# Substitutions in a nanobody against a Gnk2-homologous domain-containing protein

The target is a Gnk2-homologous domain-containing protein from fabids.

Target sequence: MWNVEDVENPTSFNLKVKDLLSRLSNKAYANPKFYATGDLKLDSSSKLYGLAQCTRDLSGLDCKKCLDTAISELPNCCDGKRGGRVVGGSCNVRYELYHFVHA

Starting nanobody (VHH), numbered sequentially along the chain: QVQLVESGGGSVQAGGSLRLSCAASGSTFLISIMGWFRQAPGKEREGVAALYTDDGSTYYADSVKGRFTVSLDNAKNTVYLQMNSLKPEDTALYYCAADTISVSDGPFRLYADYWGQGTQVTVSA

Co-folded model of the target and the binder:
């Protein structure tokens, strides 16, 4: 197990979080359910899990805007943290180092 | 990061078979889904078949079920599409695709992070 405090720095980890949540956001607002979950592999033995969703009353464009804003707030709440969640008015994004949703 | 190279496209008469191959290179351990899309002239690109690398489960478009088989050779990082009983409506540019995100939605919701250049399949009557 690598030492989380000694990983090159939180910047590398934060980039992977942003990458996952941005890709899930792209899938969520293009999906009639406005919902996407998934994971990406951090290395051969660990995964980062994510969720992006909007309320179904939004247009696709408004869902995209809400999710983009939520993702832009990640550095403020969640820099270097092993998990986090940003809740907008009509959307939210979340990430963890453990599986937290089911298909 | 990940590069995909397709091969195996060509021309065949209706009822014939072809096998497409897609070799992945680079950071292939990141790949969670591999699969095939196709695009016929004047039509939207559509998912054809996909395979989840973790458990080997597969998905197929209704139009190809029973005729096409997707498979993976992990040792070679190569996904295959065996196409049998080909019909003229199968004529399209076939794209290999890979996704680093394992998504819970079905094959009609696949959005690929990586794409090959495409290989043409032409089925004549």
């Amino acid at each position: 197990m690598w030492n989380v405090e000694d990983v090159e720095n939180p910047t590398s980890f934060n980039l992977k979080v942003k990458d996952l949540l941005s890709r899930l956001s792209n899938k969520a607002y293009a999906n009639p359910k406005f919902y996407a979950t998934g994971d990406l592999k951090l290395d051969s033995s660990s995964k980062l899990y994510g969720l992006a969703q909007c309320t179904r009353d939004l247009s696709g464009l408004d869902c995209k805007k809400c999710l983009d804003t939520a993702i832009s707030e990640l550095p403020n709440c969640c820099d270097g943290k092993r998990g986090g969640r940003v809740v907008g008015g009509s959307c939210n994004v979340r990430y963890e180092l453990y599986h937290f949703v089911h298909a | 990061q990940v590069q995909l190279v397709e091969s195996g496209g060509g021309s065949v008469q209706a009822g014939g078979s072809l096998r497409l191959s897609c070799a992945a290179s680079g950071s292939t351990f990141l790949i969670s889904i591999m699969g095939w899309f196709r695009q016929a002239p004047g039509k939207e690109r559509e998912g054809v078949a996909a395979l989840y690398t973790d458990d080997g489960s597969t998905y197929y478009a209704d139009s190809v079920k029973g005729r096409f088989t997707v498979s993976l050779d992990n040792a070679k990082n190569t996904v295959y599409l065996q196409m049998n009983s080909l019909k003229p409506e199968d004529t399209a540019l076939y794209y290999c695709a890979a996704d680093t995100i394992s998504v819970s939605d079905g094959p009609f919701r696949l959005y690929a992070d990586y794409w090959g250049q495409g290989t043409q399949v032409t089925v004549s009557a």

Nothing here is measured in the lab: the structures are predictions, and each effect is a model's judgment of the interface.

1. D54L+V103I ranks lower than the starting design, which we keep. The binder's Asp54, in CDR2, forms salt bridges with target Lys41 and Lys47, while Val103 in CDR3 rests against target Lys27. The mutant cannot be placed reliably, so we have no new contacts to inspect. Taking a carboxylate away from two lysines looks more costly than adding one carbon to a valine, but the two changes are not separated.

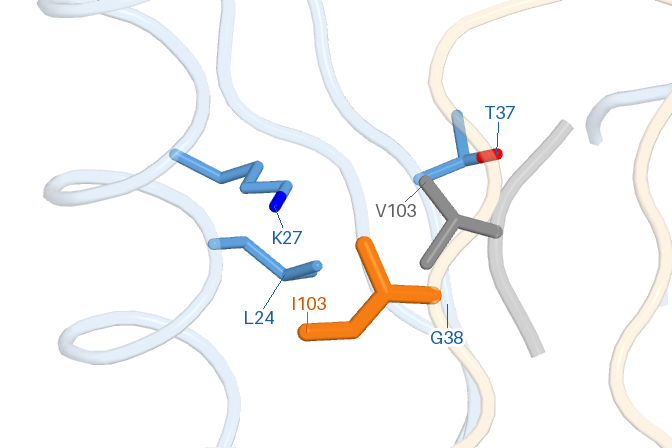
V103I beside target Leu24, Lys27, Thr37 and Gly38, with the old side chain gray, the new one orange and target residues blue. Each close-up shows one of several predicted models, with close polar atoms joined by dashes; a bond that most other predictions lack is treated as absent in the text.

2. S32T+D54N+I101L is a predicted loss and is dropped. Beforehand, Ser32 in CDR1 grazes target Lys41, and Ile101 in CDR3 lies on the target's helical Leu20 and Arg23; afterwards, the model finds no convincing binding mode. Asparagine keeps the size of Asp54 but not its charge, which again suggests that the acid matters. Leucine's different branching at 101 could also be responsible.

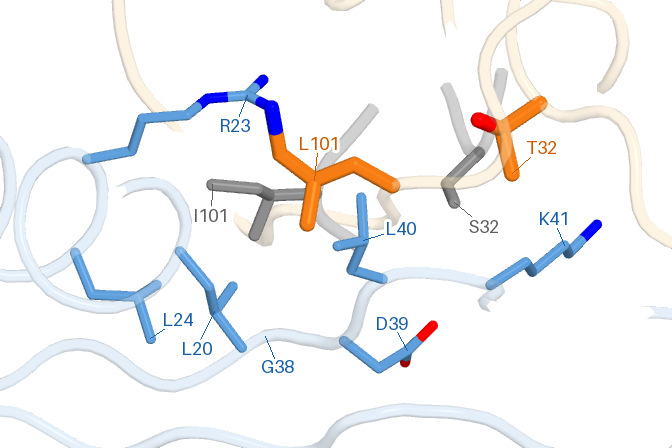
I101L and S32T, with target residues including Leu20, Arg23, Asp39 and Lys41.

3. F29S+I101P+Y111G is less likely to bind, by the model, so the starting design stands. Phe29 in CDR1 originally leans on target Asp43 and hydrogen-bonds through its backbone to Lys41, whereas Tyr111 in CDR3 has no consistent partner. The mutant's placement is uncertain. Proline could cost Ile101's grip on the helix, and a new proline and glycine together may reshape CDR3.

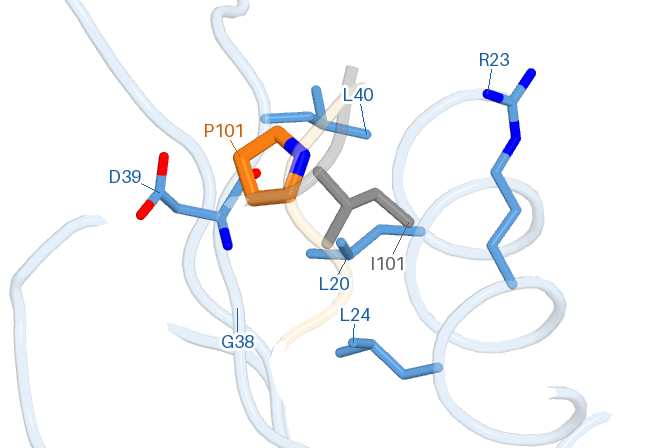
I101P laid onto the earlier design's pose, near target Leu20, Arg23, Leu24 and Leu40.

4. Y111Q ranks higher and becomes the best design so far. Where the tyrosine makes no lasting contact, glutamine just reaches target Lys27. A flexible polar side chain may sit more comfortably than a ring beside this basic helix, but so faint a contact does not really explain the gain.

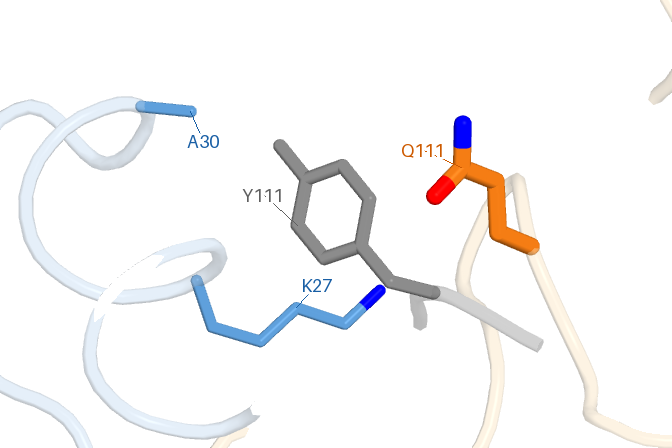
Y111Q with target Lys27 and Ala30.

5. T100A+D105L is predicted to destabilize the complex severely, and we discard it. In the best design so far, these CDR3 residues both make hydrogen bonds, Thr100 to target Arg23 and Asp105 to target Asn31. Neither replacement side chain can do that, and the mutant has no dependable pose. Losing the polar contacts is a plausible cause, though we cannot say which matters more.

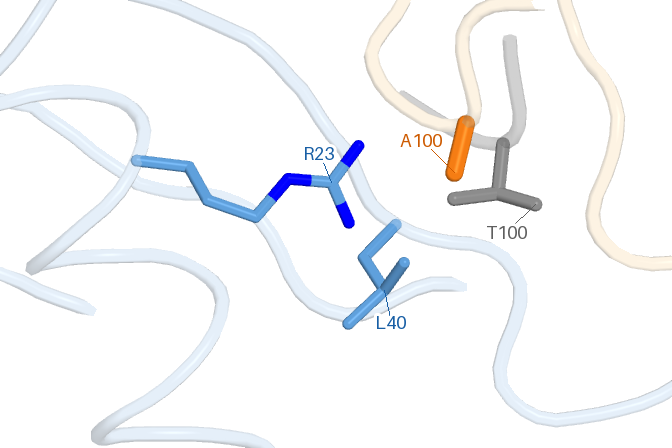
T100A with target Arg23 and Leu40.

6. S32L+Y52R+S102Y gives a predicted gain, and all three substitutions are carried forward. Leu32 packs against target Asp39 and Lys41, where serine hardly reached the lysine. In CDR2, Arg52 replaces an unengaged tyrosine and forms a salt bridge with target Asp39, although it also approaches the like-charged Lys47. Tyr102 keeps serine's main-chain hydrogen bond to Asp39. Elsewhere, binder Val103 settles against target Leu24 and Lys27, and binder Asp105 against Lys27, while the binder loses Phe29's packing on Asp43, Asp54's bridge to Lys41 and a Ser104 hydrogen bond to Thr37. Better coverage of the target strand by Leu32 and Arg52 is the likeliest explanation, but neither is tested alone.

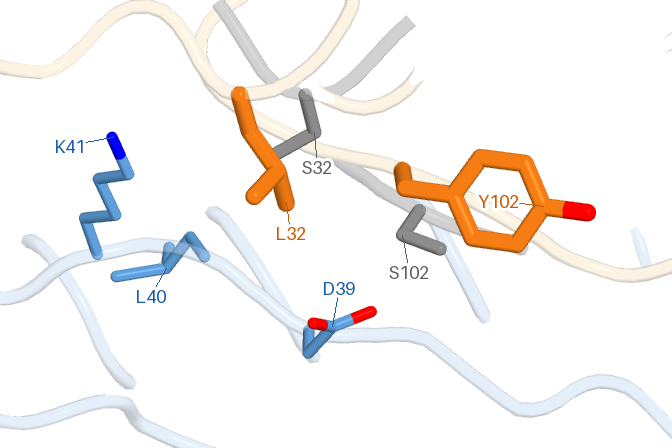
S102Y and S32L with target Asp39, Leu40 and Lys41.

7. L30S leaves the ranking essentially unchanged and is not adopted. Leu30 in CDR1 lies against target Lys41, and serine gives up that contact. Its neighbor Phe29 meanwhile picks up packing on target Asp43 and Ser44, so the loop may be compensating for the missing leucine.

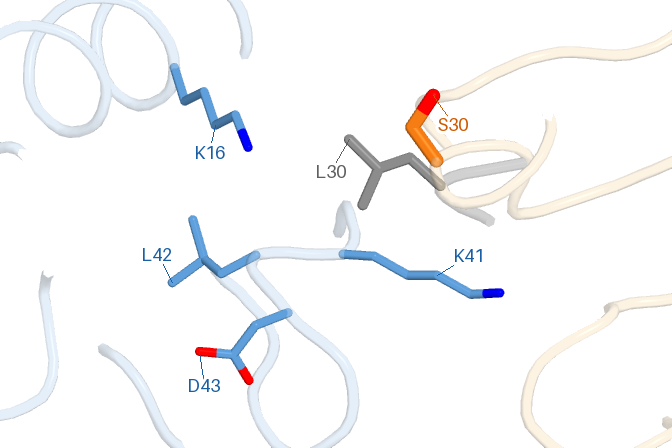
L30S with target Lys16, Lys41, Leu42 and Asp43.

8. For S104P, the predicted effect is strongly negative, and serine stays. Ser104 in CDR3 shares a main-chain hydrogen bond with target Thr37, whereas proline only brushes Thr37 and Gly38. Proline has no amide hydrogen and restricts the backbone, so it probably disrupts the pairing of CDR3 with this strand. Hydrogen bonds from binder Thr53 to target Lys41 and from binder Asp105 to target Asn31 disappear too.

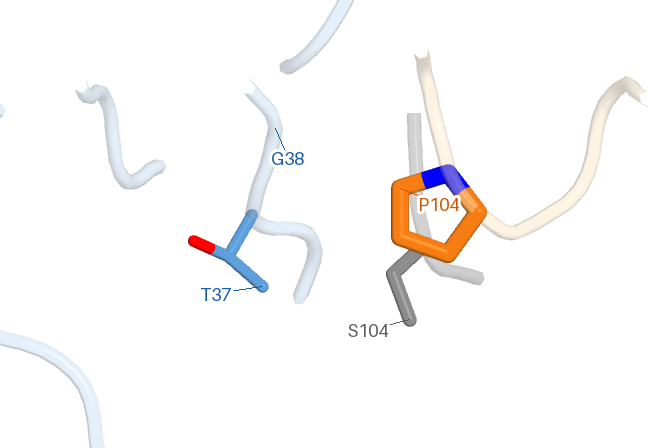
S104P with target Thr37 and Gly38.

9. R109S+D113E is predicted to stabilize the complex and is now the best design so far. Neither arginine nor serine at CDR3 position 109 has a persistent target contact, and Glu113 loses the salt bridge that Asp113 makes with target Arg23. The contacts therefore do not account for the gain. One possibility is that removing a positive charge eases the approach to the target's Arg23 and Lys27.

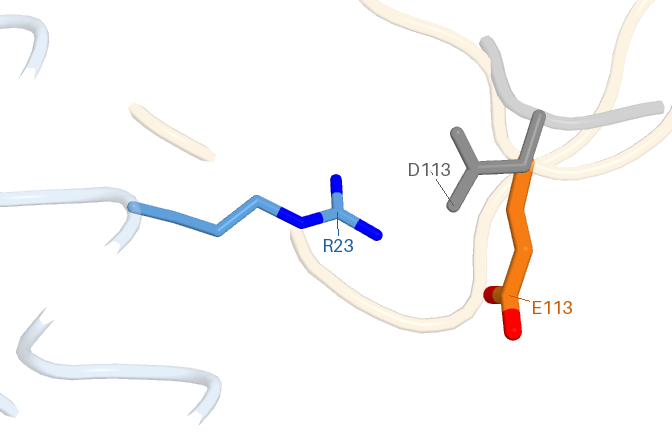
D113E with target Arg23.

10. T53D+I101L+S104A ranks far lower and is set aside. Asp53 in CDR2 turns a hydrogen bond with target Lys41 into a salt bridge, and Ala104 retains the main-chain bond to target Thr37. The conspicuous loss is at 101: isoleucine touches target Asp19, Leu20, Arg23 and Leu40, but leucine holds only Arg23. Around target Lys41, binder Thr100 gains a backbone bond and Leu30 loses its packing. Isoleucine's shape seems to suit the space between helix and strand, though the other substitutions may share the blame.

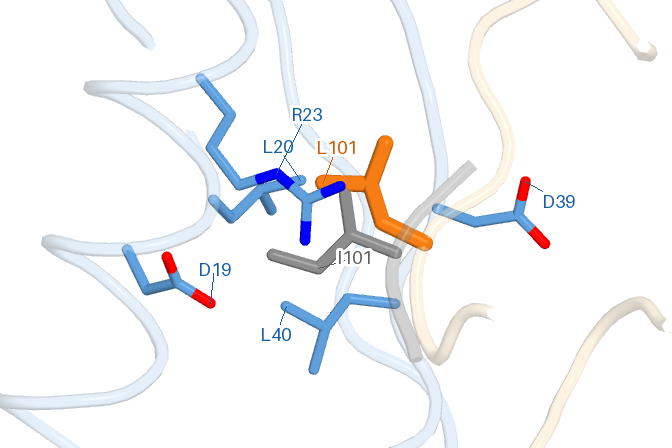
I101L with target Asp19, Leu20, Arg23, Asp39 and Leu40.

11. F29D+I31D brings a large predicted loss and is rejected. Position 29 is marginal to the interface with either side chain. Asp31 replaces isoleucine's backbone hydrogen bond to target Lys41 with packing and a salt bridge, but binder Leu32 and Thr53 both lose their hold on that lysine. The new ion pair apparently fails to repay the disturbance around it. As in the previous mutant, an added acid at Lys41 is no guarantee of improvement.

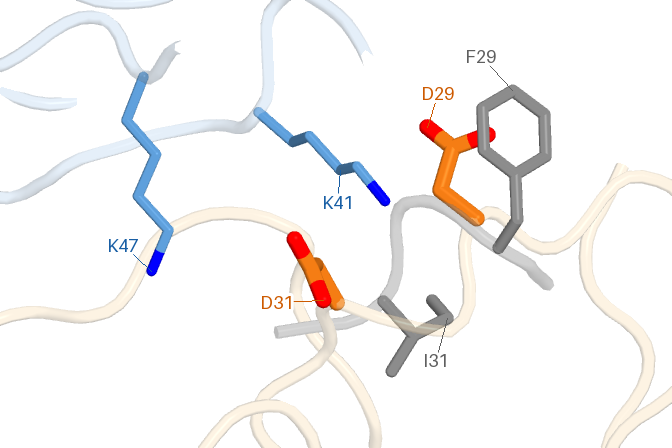
F29D and I31D with target Lys41 and Lys47, the old binder laid onto the new pose.

12. With V103Q+D105N+P107T, the model finds binding less likely, and none of these CDR3 changes is kept. Gln103 still lies on target Leu24 and Lys27. Asn105 trades aspartate's packing against Lys27 for glancing contacts with target Lys27, Asn31, Tyr35 and Ala36, and position 107 stays unengaged. A polar amide against leucine, a lost negative charge near lysine and a looser loop without proline could each contribute.

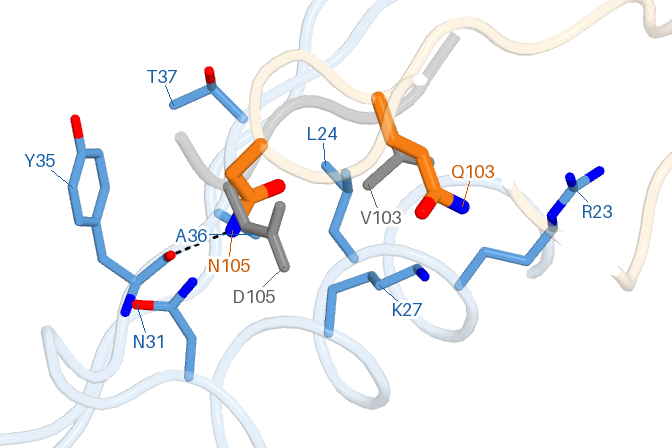
V103Q and D105N, with target residues including Leu24, Lys27, Asn31 and Tyr35.

13. F29L+G106S+S109D has a positive predicted effect and becomes the best design so far. Leu29 only skims target Lys41, and position 106 in CDR3 has no regular partner before or after. Asp109, unlike the serine it replaces, engages the target, forming salt bridges with Arg23 and Lys27. Those residues are about a helical turn apart, well placed to share a carboxylate. This is the most plausible source of the gain, although three substitutions arrive together.

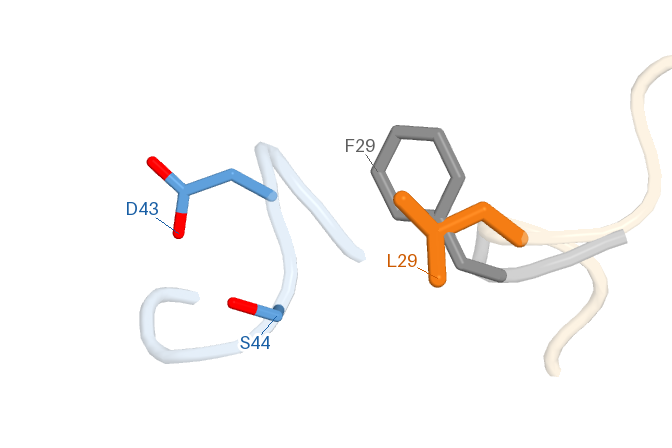
F29L with target Asp43 and Ser44.

14. D54M+Q111Y+A112W is much less likely to bind, by the model, and goes no further. It removes Asp54's salt bridge to target Lys47, though also its unfavorable proximity to target Asp39. In CDR3, it puts large rings where Gln111 packs against target Arg23 and Ala112 lightly touches it. No trustworthy pose emerges. Crowding at the helix is possible, and the result agrees with both the earlier losses involving Asp54 and the preference for glutamine at 111.

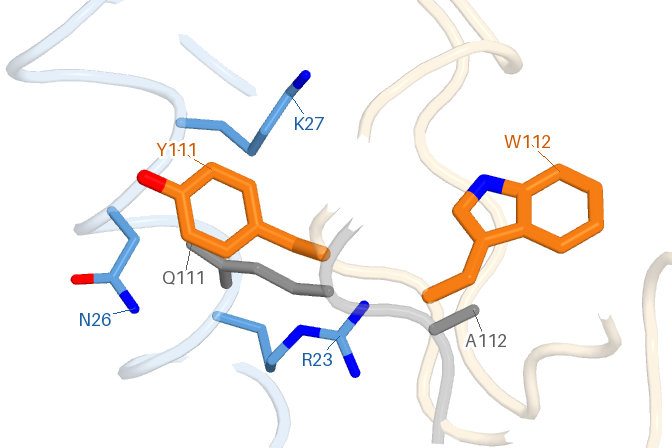
Q111Y and A112W with target Arg23, Asn26 and Lys27.

15. Y102A is predicted to be about neutral, so tyrosine remains. Alanine makes the same main-chain hydrogen bond with target Asp39, as serine did originally. The ring thus appears dispensable, which suggests that the gain in mutant 6 owes more to the substitutions at 32 and 52.

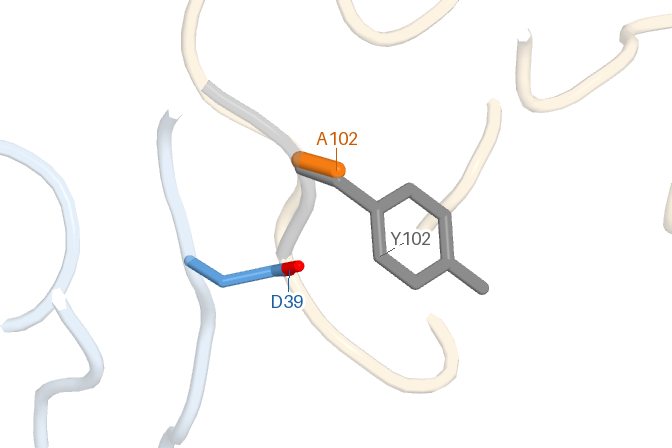
Y102A with target Asp39.

16. A112Q ranks level with the best design so far and is not taken up. Alanine's slight contact with target Arg23 goes, and glutamine establishes nothing in its place. This CDR3 position seems to lie at the rim, where a longer polar side chain makes little difference.

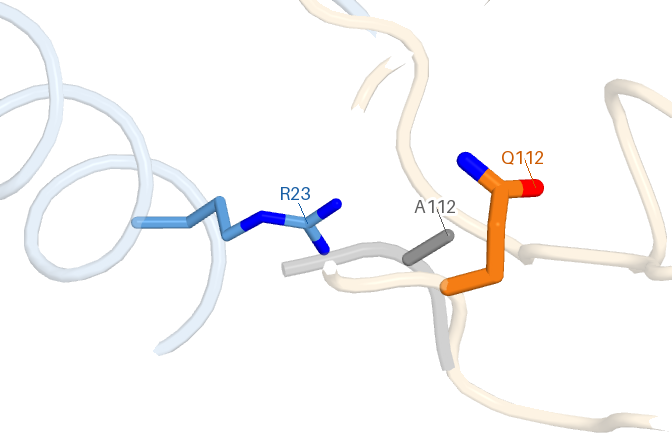
A112Q with target Arg23.

17. V103P+D109S is predicted to destabilize the complex greatly, so we keep valine and aspartate. Pro103 still contacts target Lys27 but loses Leu24. Ser109 offers a hydrogen bond to Lys27 in place of the salt bridges to Arg23 and Lys27. Both changes thin the contact with the target helix, and proline may also strain the CDR3 segment that pairs with the strand.

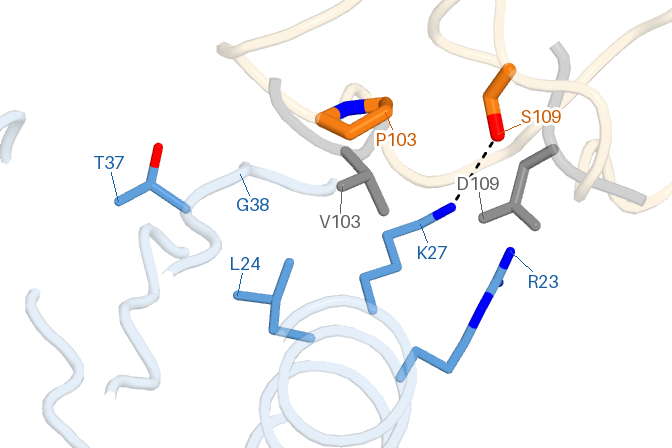
V103P and D109S with target Arg23, Leu24, Lys27, Thr37 and Gly38.

18. R52Y+T100F+Q111N comes out as a predicted loss and is not retained. Tyr52 hydrogen-bonds to target Asp39 and Lys47, giving up arginine's salt bridge to Asp39. Phe100 touches the target strand as lightly as threonine does, and the shorter Asn111 exchanges packing on target Arg23 for a backbone hydrogen bond. The like-charge contacts of binder positions 52 and 54 both vanish, but that relief seems not to offset the lost bridge and packing.

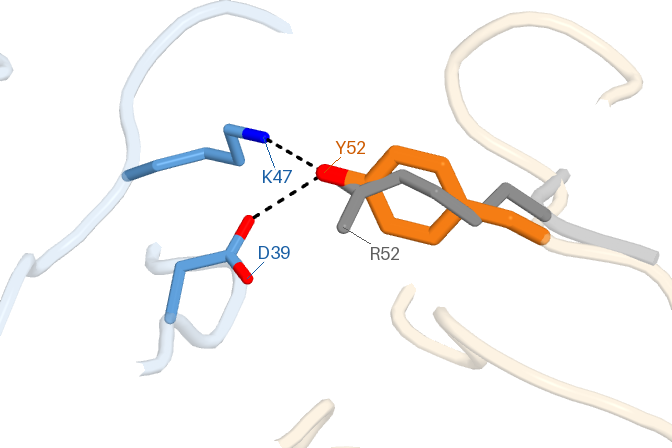
R52Y with target Asp39 and Lys47.

19. D109R ranks lower, and aspartate stays. The salt bridges to target Arg23 and Lys27 give way to a positive charge close to Arg23, and a new hydrogen bond from binder Ser106 to Lys27 does not make up the difference. As a single substitution, this directly supports a preference for acid over base at 109, consistent with mutants 9, 13 and 17.

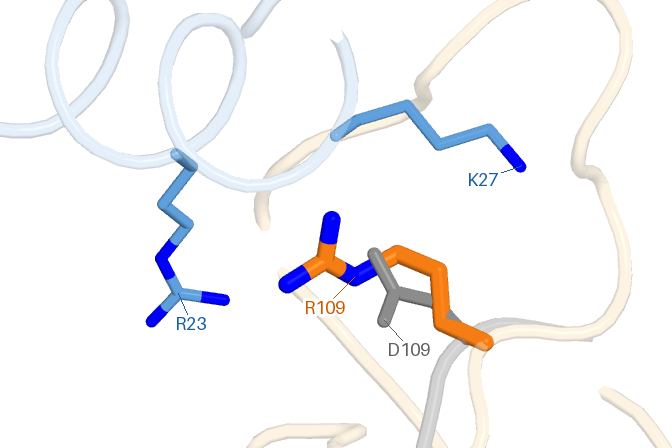
D109R with target Arg23 and Lys27.

The best design overall is mutant 13, which carries F29L+S32L+Y52R+S102Y+G106S+R109D+Y111Q+D113E relative to the start. It ranks far higher than the starting nanobody, and its interface is predicted with confidence.

Final sequence: QVQLVESGGGSVQAGGSLRLSCAASGSTLLILIMGWFRQAPGKEREGVAALRTDDGSTYYADSVKGRFTVSLDNAKNTVYLQMNSLKPEDTALYYCAADTIYVSDSPFDLQAEYWGQGTQVTVSA

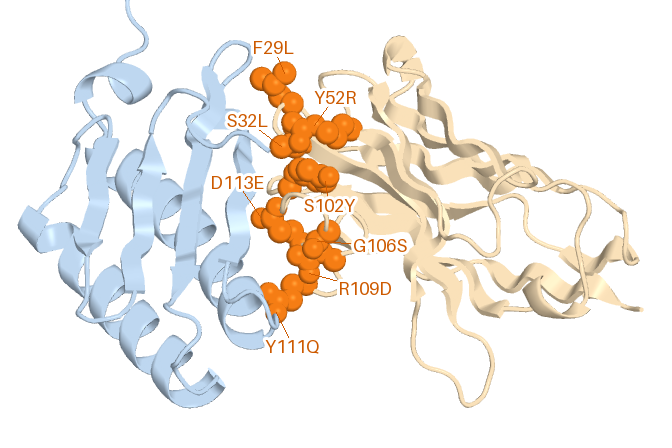
The final complex, with the target pale blue, the binder pale orange and side chains that differ from the start as orange spheres.

The predictions favor a binder that holds both the target's basic helix and the neighboring strand. Against the helix, they favor an acid at binder position 109 for target Arg23 and Lys27, and glutamine at 111; binder Asp99 also pairs with Arg23, although it is never varied. The hydrophobic contact comes from the branched Ile101, on target Leu20, Arg23 and Leu40, and Val103, on Leu24 and Lys27. Every mutant that replaces either ranks lower, though always with other substitutions present.

Along the strand, binder positions 102 and 104 need backbones able to pair with target Asp39 and Thr37, while the side chain at 102 matters little. The favored combination also has Leu32 across target Asp39 to Lys41, Arg52 facing Asp39, and Asp54 facing Lys47. Binder positions 30 and 112 each tolerate the polar replacement tried alone. The predictions argue against proline at 104 and a positive charge at 109 and, less cleanly, against proline at 101 or 103, neutralizing Asp54 or Asp105, extra acids around target Lys41, and bulky aromatics at 111 and 112.